# Fitting an antibody to a streptococcal capsid protein

An exposed protein surface poses a chemical problem: a binder must bury its greasy patches without stranding the charges between them. The target here was a Streptococcus capsid protein, possibly just one domain, and the binder was an antibody Fv. All structures and outcomes came from computer prediction and may not reflect real binding.

Target: MDFLQRLKDSINQIPDLPFKMKVGYLDDSESLVVYTLPNSAVKREYYDGTKELTLNLEIAIKSQDGQMAEATLWSISSHLESLTELVSSDDSFTFEDIEVASRPFVNAVHERGWLVFLLNAKANITQFKKEKQK

Starting binder: VH: QVQLQQSGPELVRPGVSVKISCKGSGHDIDAFLSHWVRQSHVKSLEWIGVIIPRLDVANYNQRFKGKATMTVDKSSSTAYLELARLTSEDSAIYYCSRSYEDVDETKSYWGQGTTLTVSS VL: DIMLTQSPLSLPVSLGDQASISCRSSQGLLLRSGITYLEWYLQKPGQSPKLLIYKVSNRASGVPDRFSGSGSGTDFILKISRVEAEDLGVYYCFQQSNFQLTFGGGTKLEIK

This is the structural model for those sequences.
């Protein structure tokens, strides 16, 4: 299911994004990432294996420039708040909505002056069961 | 239900190190921030640090750098606090706390505390 | 460092009284996002602290509506509209801002 890849691609279209988002872990240097949190939930499951999911998402930015990092998360937050469509490339999901926390806080100062800022979001999607691959 | 169980009381001599544990149940530690806090008669509650297991990052109170080391074992849902070169001023109750925040709510869970006594 | 100063240090009350506890920060706590991460905790005798209020004014789950938080900038207040015996203990404010997490010194709510 390609939801995170489509979300990443949508966010990477934001004008003036200081560097590209990737799906996965933070690097040793400046990085911007998105991933699901372990507490995501199945809201409903249907007979054919279709699932309505609530995905708890976290976006993390690591930088030595705290003002740029916060501004980047503000831009992403605004983008997500206006997002009405996100289209799967293989019909594995449909997008319902996404809600963004009012503002994530900074809780971590990593060594050597690196700062980590977080943005939390909750996406509601419908996931379809795929046929076996050819 | 979320529960945090800390290791038992410690009575130690000055100069040694101690390692306090905080085992969680009823939740996934990767969804939480893990804090350590101490409480003494002289300086009430002091925040020691926070570790974010899912990101492998930590933030220490400057006063505890070189004194405290926080680690997490995700497979056992256990956080550890190691305290080095103990003095009588380190005698306190040490708490672990785990916090969770999403769009809808904030939760905070605390262990029962671990009493550390450093005898002179 | 960001310091939180609570007042009073001890607040004697009769059951049923209104109580107000103040927390003053040495620096403004408003983040650029418009959020203020200020929390209130109650520690009853022999227990760990328990979260009452988060983000200045939101009650944690299970906290009675007689508890309310307010404030902005550097000045914050916890109010208890009608003190009950279960409300006795030490109240702490707590903040996280500018990579610093600090507690106030505590306010003991006790019977006259």
């Amino acid at each position: 299911m390609d939801f995170l890849q489509r979300l990443k691609d949508s966010i990477n279209q934001i004008p003036d994004l200081p560097f590209k988002m990737k799906v996965g872990y933070l690097d040793d240097s400046e990085s911007l990432v998105v991933y699901t949190l372990p507490n995501s939930a199945v809201k409903r499951e249907y007979y054919d294996g279709t699932k309505e999911l609530t995905l708890n998402l976290e976006i993390a930015i690591k930088s030595q420039d705290g003002q740029m990092a916060e501004a980047t998360l503000w831009s992403i937050s605004s983008h997500l708040e206006s997002l009405t469509e996100l289209v799967s490339s293989d019909d594995s999901f449909t997008f319902e909505d996404i809600e963004v926390a009012s503002r994530p806080f900074v809780n971590a100062v990593h060594e050597r002056g690196w700062l980590v800022f977080l943005l939390n979001a909750k996406a509601n999607i419908t996931q379809f069961k795929k046929e076996k691959q050819k | 239900q979320v529960q945090l169980q800390q290791s038992g009381p410690e009575l130690v001599r000055p100069g040694v190190s101690v390692k306090i544990s905080c085992k969680g149940s009823g939740h996934d530690i990767d969804a939480f921030l893990s804090h350590w806090v101490r409480q003494s008669h002289v300086k009430s509650l002091e925040w020691i640090g926070v570790i974010i297991p899912r990101l492998d990052v930590a933030n220490y109170n400057q006063r505890f750098k070189g004194k405290a080391t926080m680690t997490v074992d995700k497979s056992s849902s256990t956080a550890y606090l190691e305290l080095a070169r103990l003095t009588s001023e380190d005698s306190a109750i040490y708490y672990c706390s785990r916090s969770y925040e999403d769009v809808d709510e904030t939760k905070s869970y605390w262990g029962q505390g671990t009493t550390l006594t450093v005898s002179s | 460092d960001i310091m939180l100063t609570q007042s009073p240090l001890s607040l004697p009350v009769s059951l049923g009284d209104q109580a107000s506890i103040s927390c003053r920060s040495s620096q403004g706590l408003l983040l650029r996002s418009g959020i203020t991460y200020l929390e209130w905790y109650l520690q009853k005798p022999g227990q760990s602290p328990k979260l009452l209020i988060y983000k200045v004014s939101n009650r944690a789950s299970g906290v009675p509506d007689r508890f309310s938080g307010s404030g902005s900038g550097t000045d914050f207040i916890l109010k208890i509209s009608r003190v009950e015996a279960e409300d006795l203990g030490v109240y702490y404010c707590f903040q996280q801002s500018n990579f610093q997490l600090t507690f106030g010194g505590g306010t003991k709510l006790e019977i006259k």

Numbering runs sequentially along each chain. Binder residues are labelled heavy or light; all others belong to the target.

## The heavy loops and light CDR1

Step 1 combined heavy A31W and heavy A58I. The first alanine grazed P38 and N39, the second V109 and H110. Against the starting design, predicted binding favored the variant, and both swaps were kept. The pose shifted, and heavy W31 settled against Y25, Y35, L37 and P38, while heavy I58 only brushed V109. A broad indole plausibly suited that aromatic and aliphatic patch, though neither swap was tested alone.

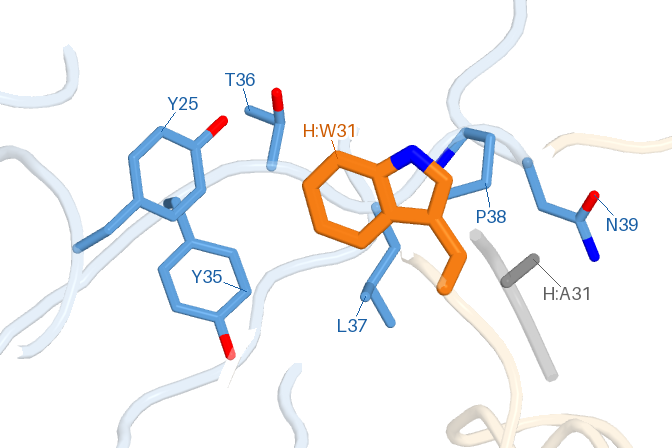
Heavy A31W beside Y25, Y35, L37 and P38, with the old side chain gray, the new one orange and target residues blue. The close-ups each come from a single predicted structure, whose polar contacts are dashed; a bond that most other predictions lack is treated as absent in the text.

Step 2 paired heavy Y100T with light S33N. The tyrosine had rested on P38 and N39, the serine on R103 and F105. The modelled association seemed to improve, and both swaps went forward. Heavy T100 made no lasting contact, and light N33 retained only R103. The benefit may have come from a shift in pose, which let heavy D30 and R54 reach Y25 and gave heavy R54 a backbone hydrogen bond with L26.

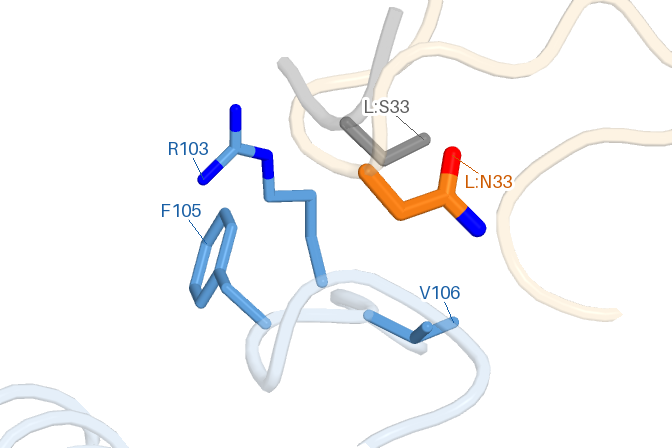
Light S33N near R103, F105 and V106, with the old binder overlaid on the new pose.

Step 3 tried heavy W31A and heavy S99L. The tryptophan by then lay against P38, and the serine had no steady target contact. The expected consequence for complex formation was a large loss, so neither was kept. Heavy A31 still touched P38, and heavy L99 found no partner. Less buried surface or a crowded loop could have been responsible, but the contacts did not settle it.

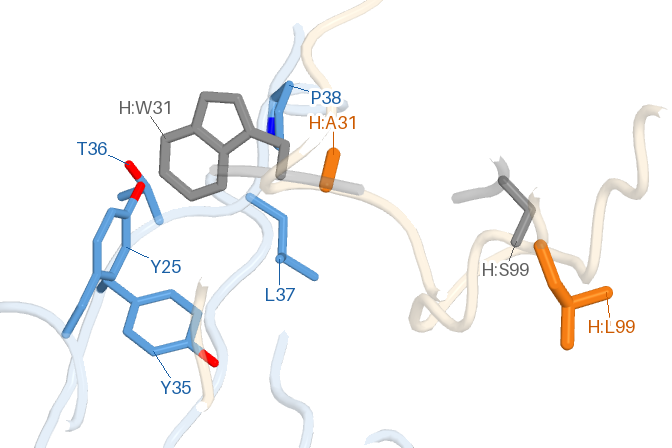
Heavy W31A and heavy S99L, with Y25, Y35, L37 and P38.

## Around heavy CDR2 and CDR3

Step 4 introduced heavy R54K and heavy V57Y. The arginine had lain against Y25 and Y35, hydrogen-bonded to Y35 and the L26 backbone, and formed a salt bridge with E58. The valine touched H110. In predicted binding, the best design so far held a wide advantage and stayed. The variant could not be placed reliably. Lysine keeps the charge but lacks arginine's flat, hydrogen-bonding head, which may have mattered, as may the tyrosine's bulk.

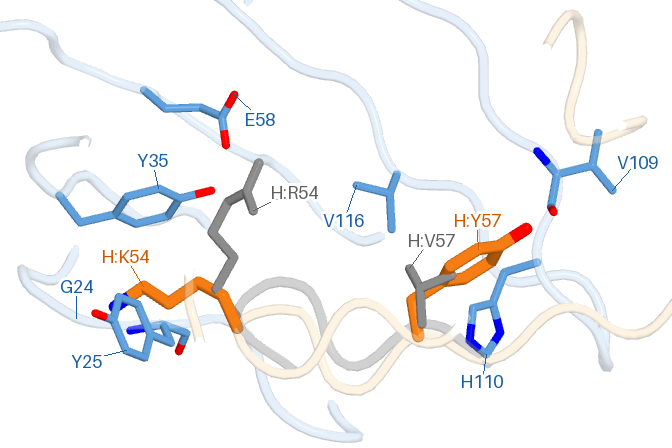
Heavy R54K and heavy V57Y overlaid on the earlier pose, near Y25, Y35, E58 and H110.

Step 5 made heavy V103H and light N33S, replacing a valine against A101 and N120 and an asparagine against R103. The computed association deteriorated sharply, and the pair was dropped. No dependable pose emerged. A polar ring may have fitted poorly in the valine's place, but the return to serine could also have contributed.

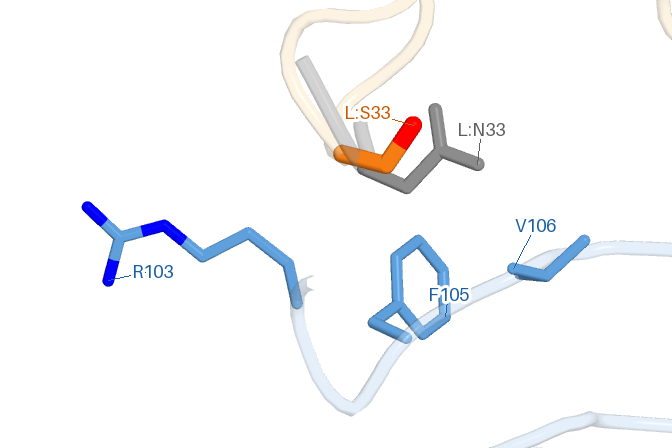
Light N33S overlaid on the earlier pose, near R103, F105 and V106.

Step 6 combined heavy R54Y and heavy V103I, revisiting the arginine at Y35 and E58 and the valine at A101 and N120. The prediction was a steep loss in complex formation, and both were discarded. Again the binder's position was uncertain. Tyrosine cannot form the salt bridge, and isoleucine may have overfilled its site. Since lysine had also fared badly, any requirement at heavy 54 probably went beyond charge.

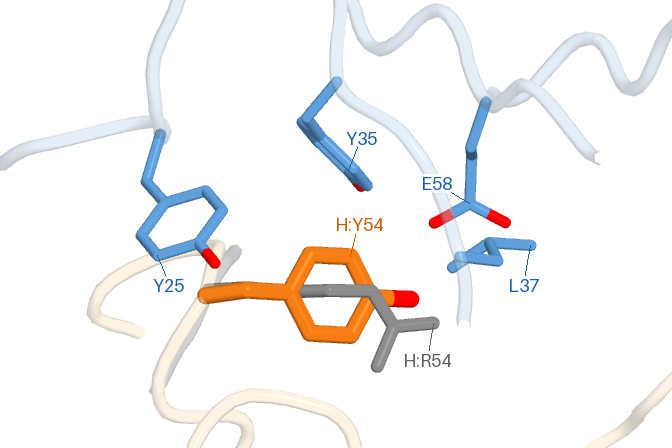
Heavy R54Y overlaid on the earlier pose, near Y25, Y35, L37 and E58.

Step 7 joined heavy D56H with light R32K and light N33Q. The aspartate had touched D27, hydrogen-bonded to the target's D28 backbone and paired with K62. The arginine lay on F105 and the asparagine on R103. Modelled binding strongly favored the best design so far, which remained. The variant had no trustworthy pose. Removing the charge opposite K62 was one plausible cause among the three swaps.

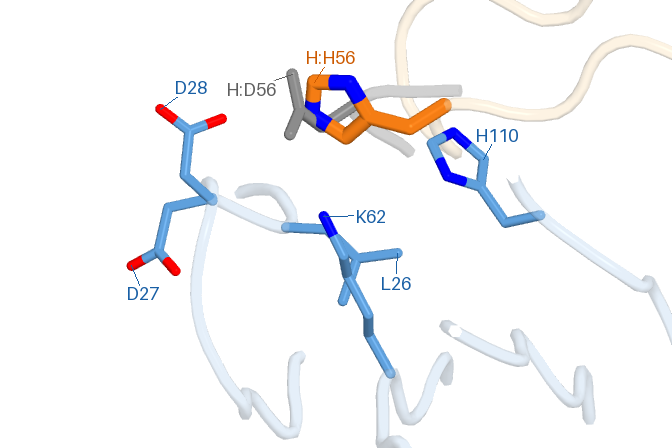
Heavy D56H beside the target's D27, D28 and K62.

Step 8 tested heavy I58Y alone, where isoleucine only skimmed H110. The predicted association became much weaker, so isoleucine stayed. The tyrosine merely grazed V109, the pose moved, and heavy D56 lost its hydrogen bond to the target's D28 backbone. The ring may have disturbed its loop while offering little in return.

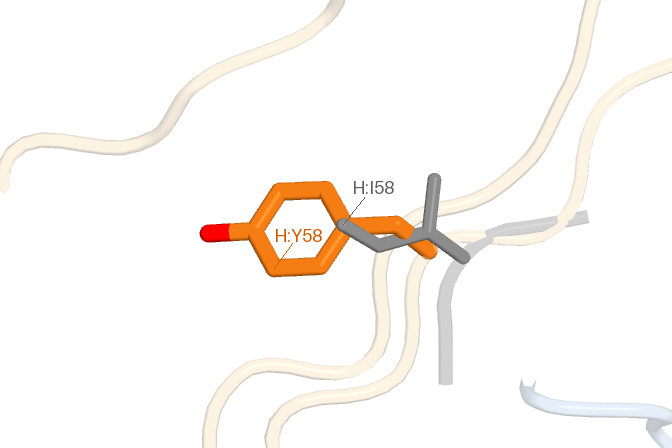
Heavy I58Y with the old binder overlaid on the new pose and no target residue near enough to draw.

## Light CDR3 and its neighbors

Step 9 was light F99W, at a phenylalanine nestled against A108 and L118. The computed effect on complex formation was a large loss, and the swap was dropped. No convincing pose remained. The larger indole, with its polar NH, probably did not fit this hydrophobic spot.

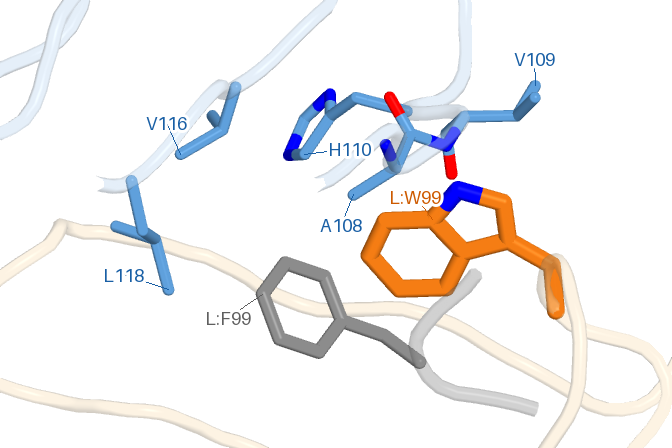
Light F99W overlaid on the earlier pose, near A108, V116 and L118.

Step 10 combined heavy N59T, light N33L and light F99L. The old residues had, respectively, brushed V109 and H110, touched R103, and rested on A108 and L118. The best design so far was far ahead in predicted binding and was retained. In a shifted pose, heavy T59 hydrogen-bonded to N107, light L33 met W74, and light L99 met V106 and N107. These contacts apparently did not make up for those lost, including the heavy chain's at Y25 and L26.

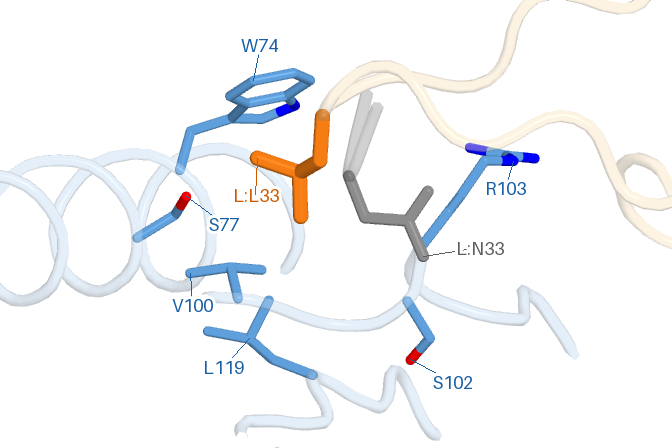
Light N33L with the old binder overlaid on the new pose, near W74, S102 and R103.

## Heavy CDR1 and CDR3

Step 11 made heavy L33D, T100Y and E101Q, all at residues without steady target contacts. The modelled association seemed to improve, and all three were carried forward. Heavy D33 formed a salt bridge with R103, and heavy Q101 brushed L37 and R103. The restored heavy Y100 covered L37, P38 and N39 and hydrogen-bonded to the N39 backbone. The pose shifted, drawing heavy CDR3 against N56, A121 and K122. Contacts at Y25 and L26 were lost here too, but the new charge pair and aromatic packing plausibly outweighed them.

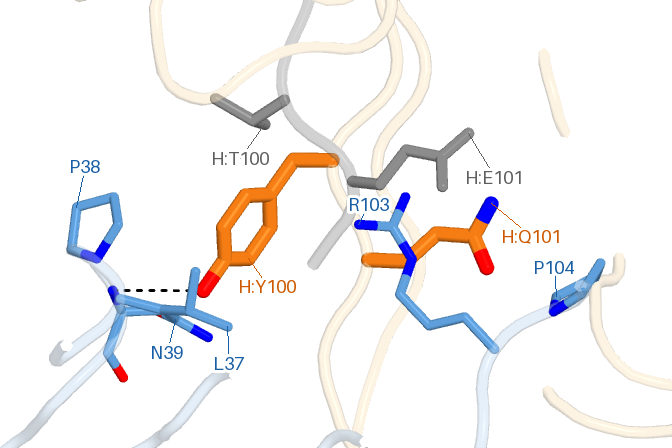
Heavy T100Y and heavy E101Q near L37, P38, N39 and R103.

Step 12 tested heavy D30N, at an aspartate that no longer held the target. The expected result for complex formation was a gain, and the swap was kept. The asparagine made no steady contact either. Elsewhere, heavy V103 reached A101 and light F99 reached L115, while heavy Y100 and E105 lost hydrogen bonds to N39. The contacts gave no clear explanation, though shedding a negative charge near an acidic target may have helped.

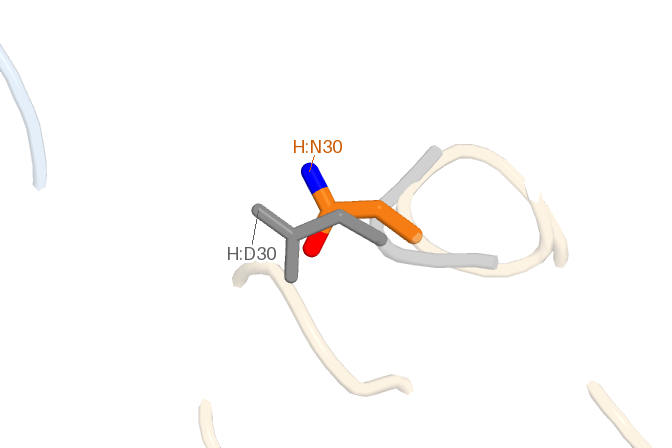
Heavy D30N, with no target residue near enough to draw.

## Light loops near S102 and F105

Step 13 tried light I35N, where isoleucine just grazed S102. Predicted binding was about tied with the best design so far, which stayed. Asparagine grazed S102 too, and heavy V103 lost touch with A101. So slight a contact probably made the side chain's polarity unimportant.

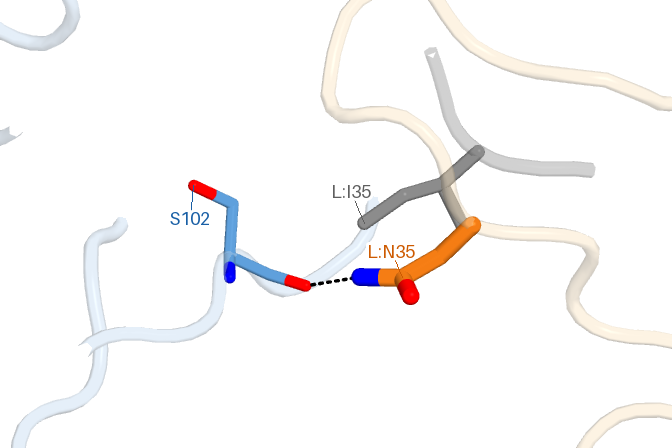
Light I35N beside S102.

Step 14 paired light I35N with light S97Q, where the old residues skimmed S102 and F105, respectively. The computed association seemed to hold, and neither swap was adopted. Both new side chains made the same faint contacts, suggesting that these positions contributed little.

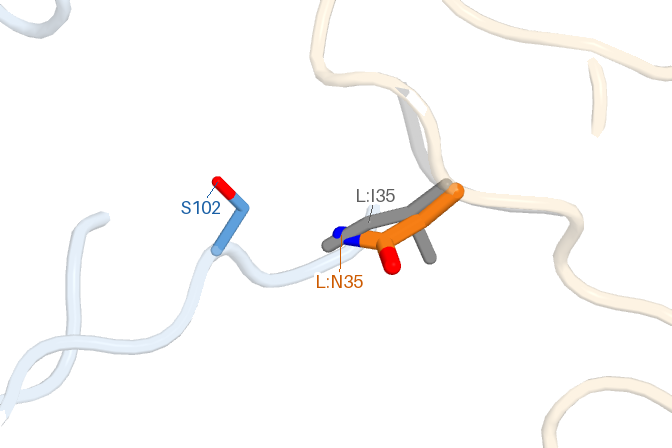
Light I35N, from the paired swap, beside S102.

## What this surface asks of a binder

The best design overall came from step 12. It had a confidently modelled interface and was predicted to bind far better than the start. It carried heavy D30N, A31W, L33D, A58I and E101Q, plus light S33N.

Final binder: VH: QVQLQQSGPELVRPGVSVKISCKGSGHDINWFDSHWVRQSHVKSLEWIGVIIPRLDVINYNQRFKGKATMTVDKSSSTAYLELARLTSEDSAIYYCSRSYQDVDETKSYWGQGTTLTVSS VL: DIMLTQSPLSLPVSLGDQASISCRSSQGLLLRNGITYLEWYLQKPGQSPKLLIYKVSNRASGVPDRFSGSGSGTDFILKISRVEAEDLGVYYCFQQSNFQLTFGGGTKLEIK

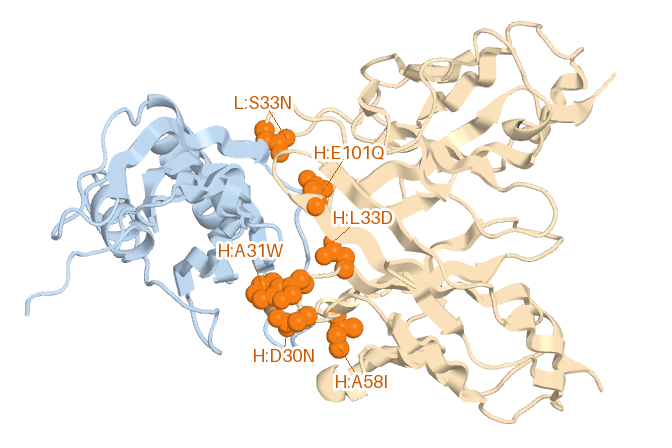
The whole final complex, with the target pale blue, the binder pale orange and changed side chains as orange spheres.

The predictions favored large aromatics over the patch formed by Y25, Y35 and L37 to N39, supplied by heavy W31 and Y100. They also favored matched charges: heavy D33 opposite R103, heavy R54 opposite E58, heavy D104 opposite K122 and light R32 opposite E70. Compact nonpolar residues served elsewhere, with heavy L55 and V57 against V116 and its neighbors, and heavy V103 between A101 and K122. Light F99 covered F105, V106 and L115, while light Y37 hydrogen-bonded to the backbone of S102 and R103.

The clearest things to avoid, by these predictions, were tyrosine at heavy 58 and tryptophan at light 99. Replacing heavy R54, D56 or V103, or light N33, also fared badly, though always alongside other swaps. Heavy 30 did better with a neutral amide than an acid, while light 35 and 97 tolerated the amides tried.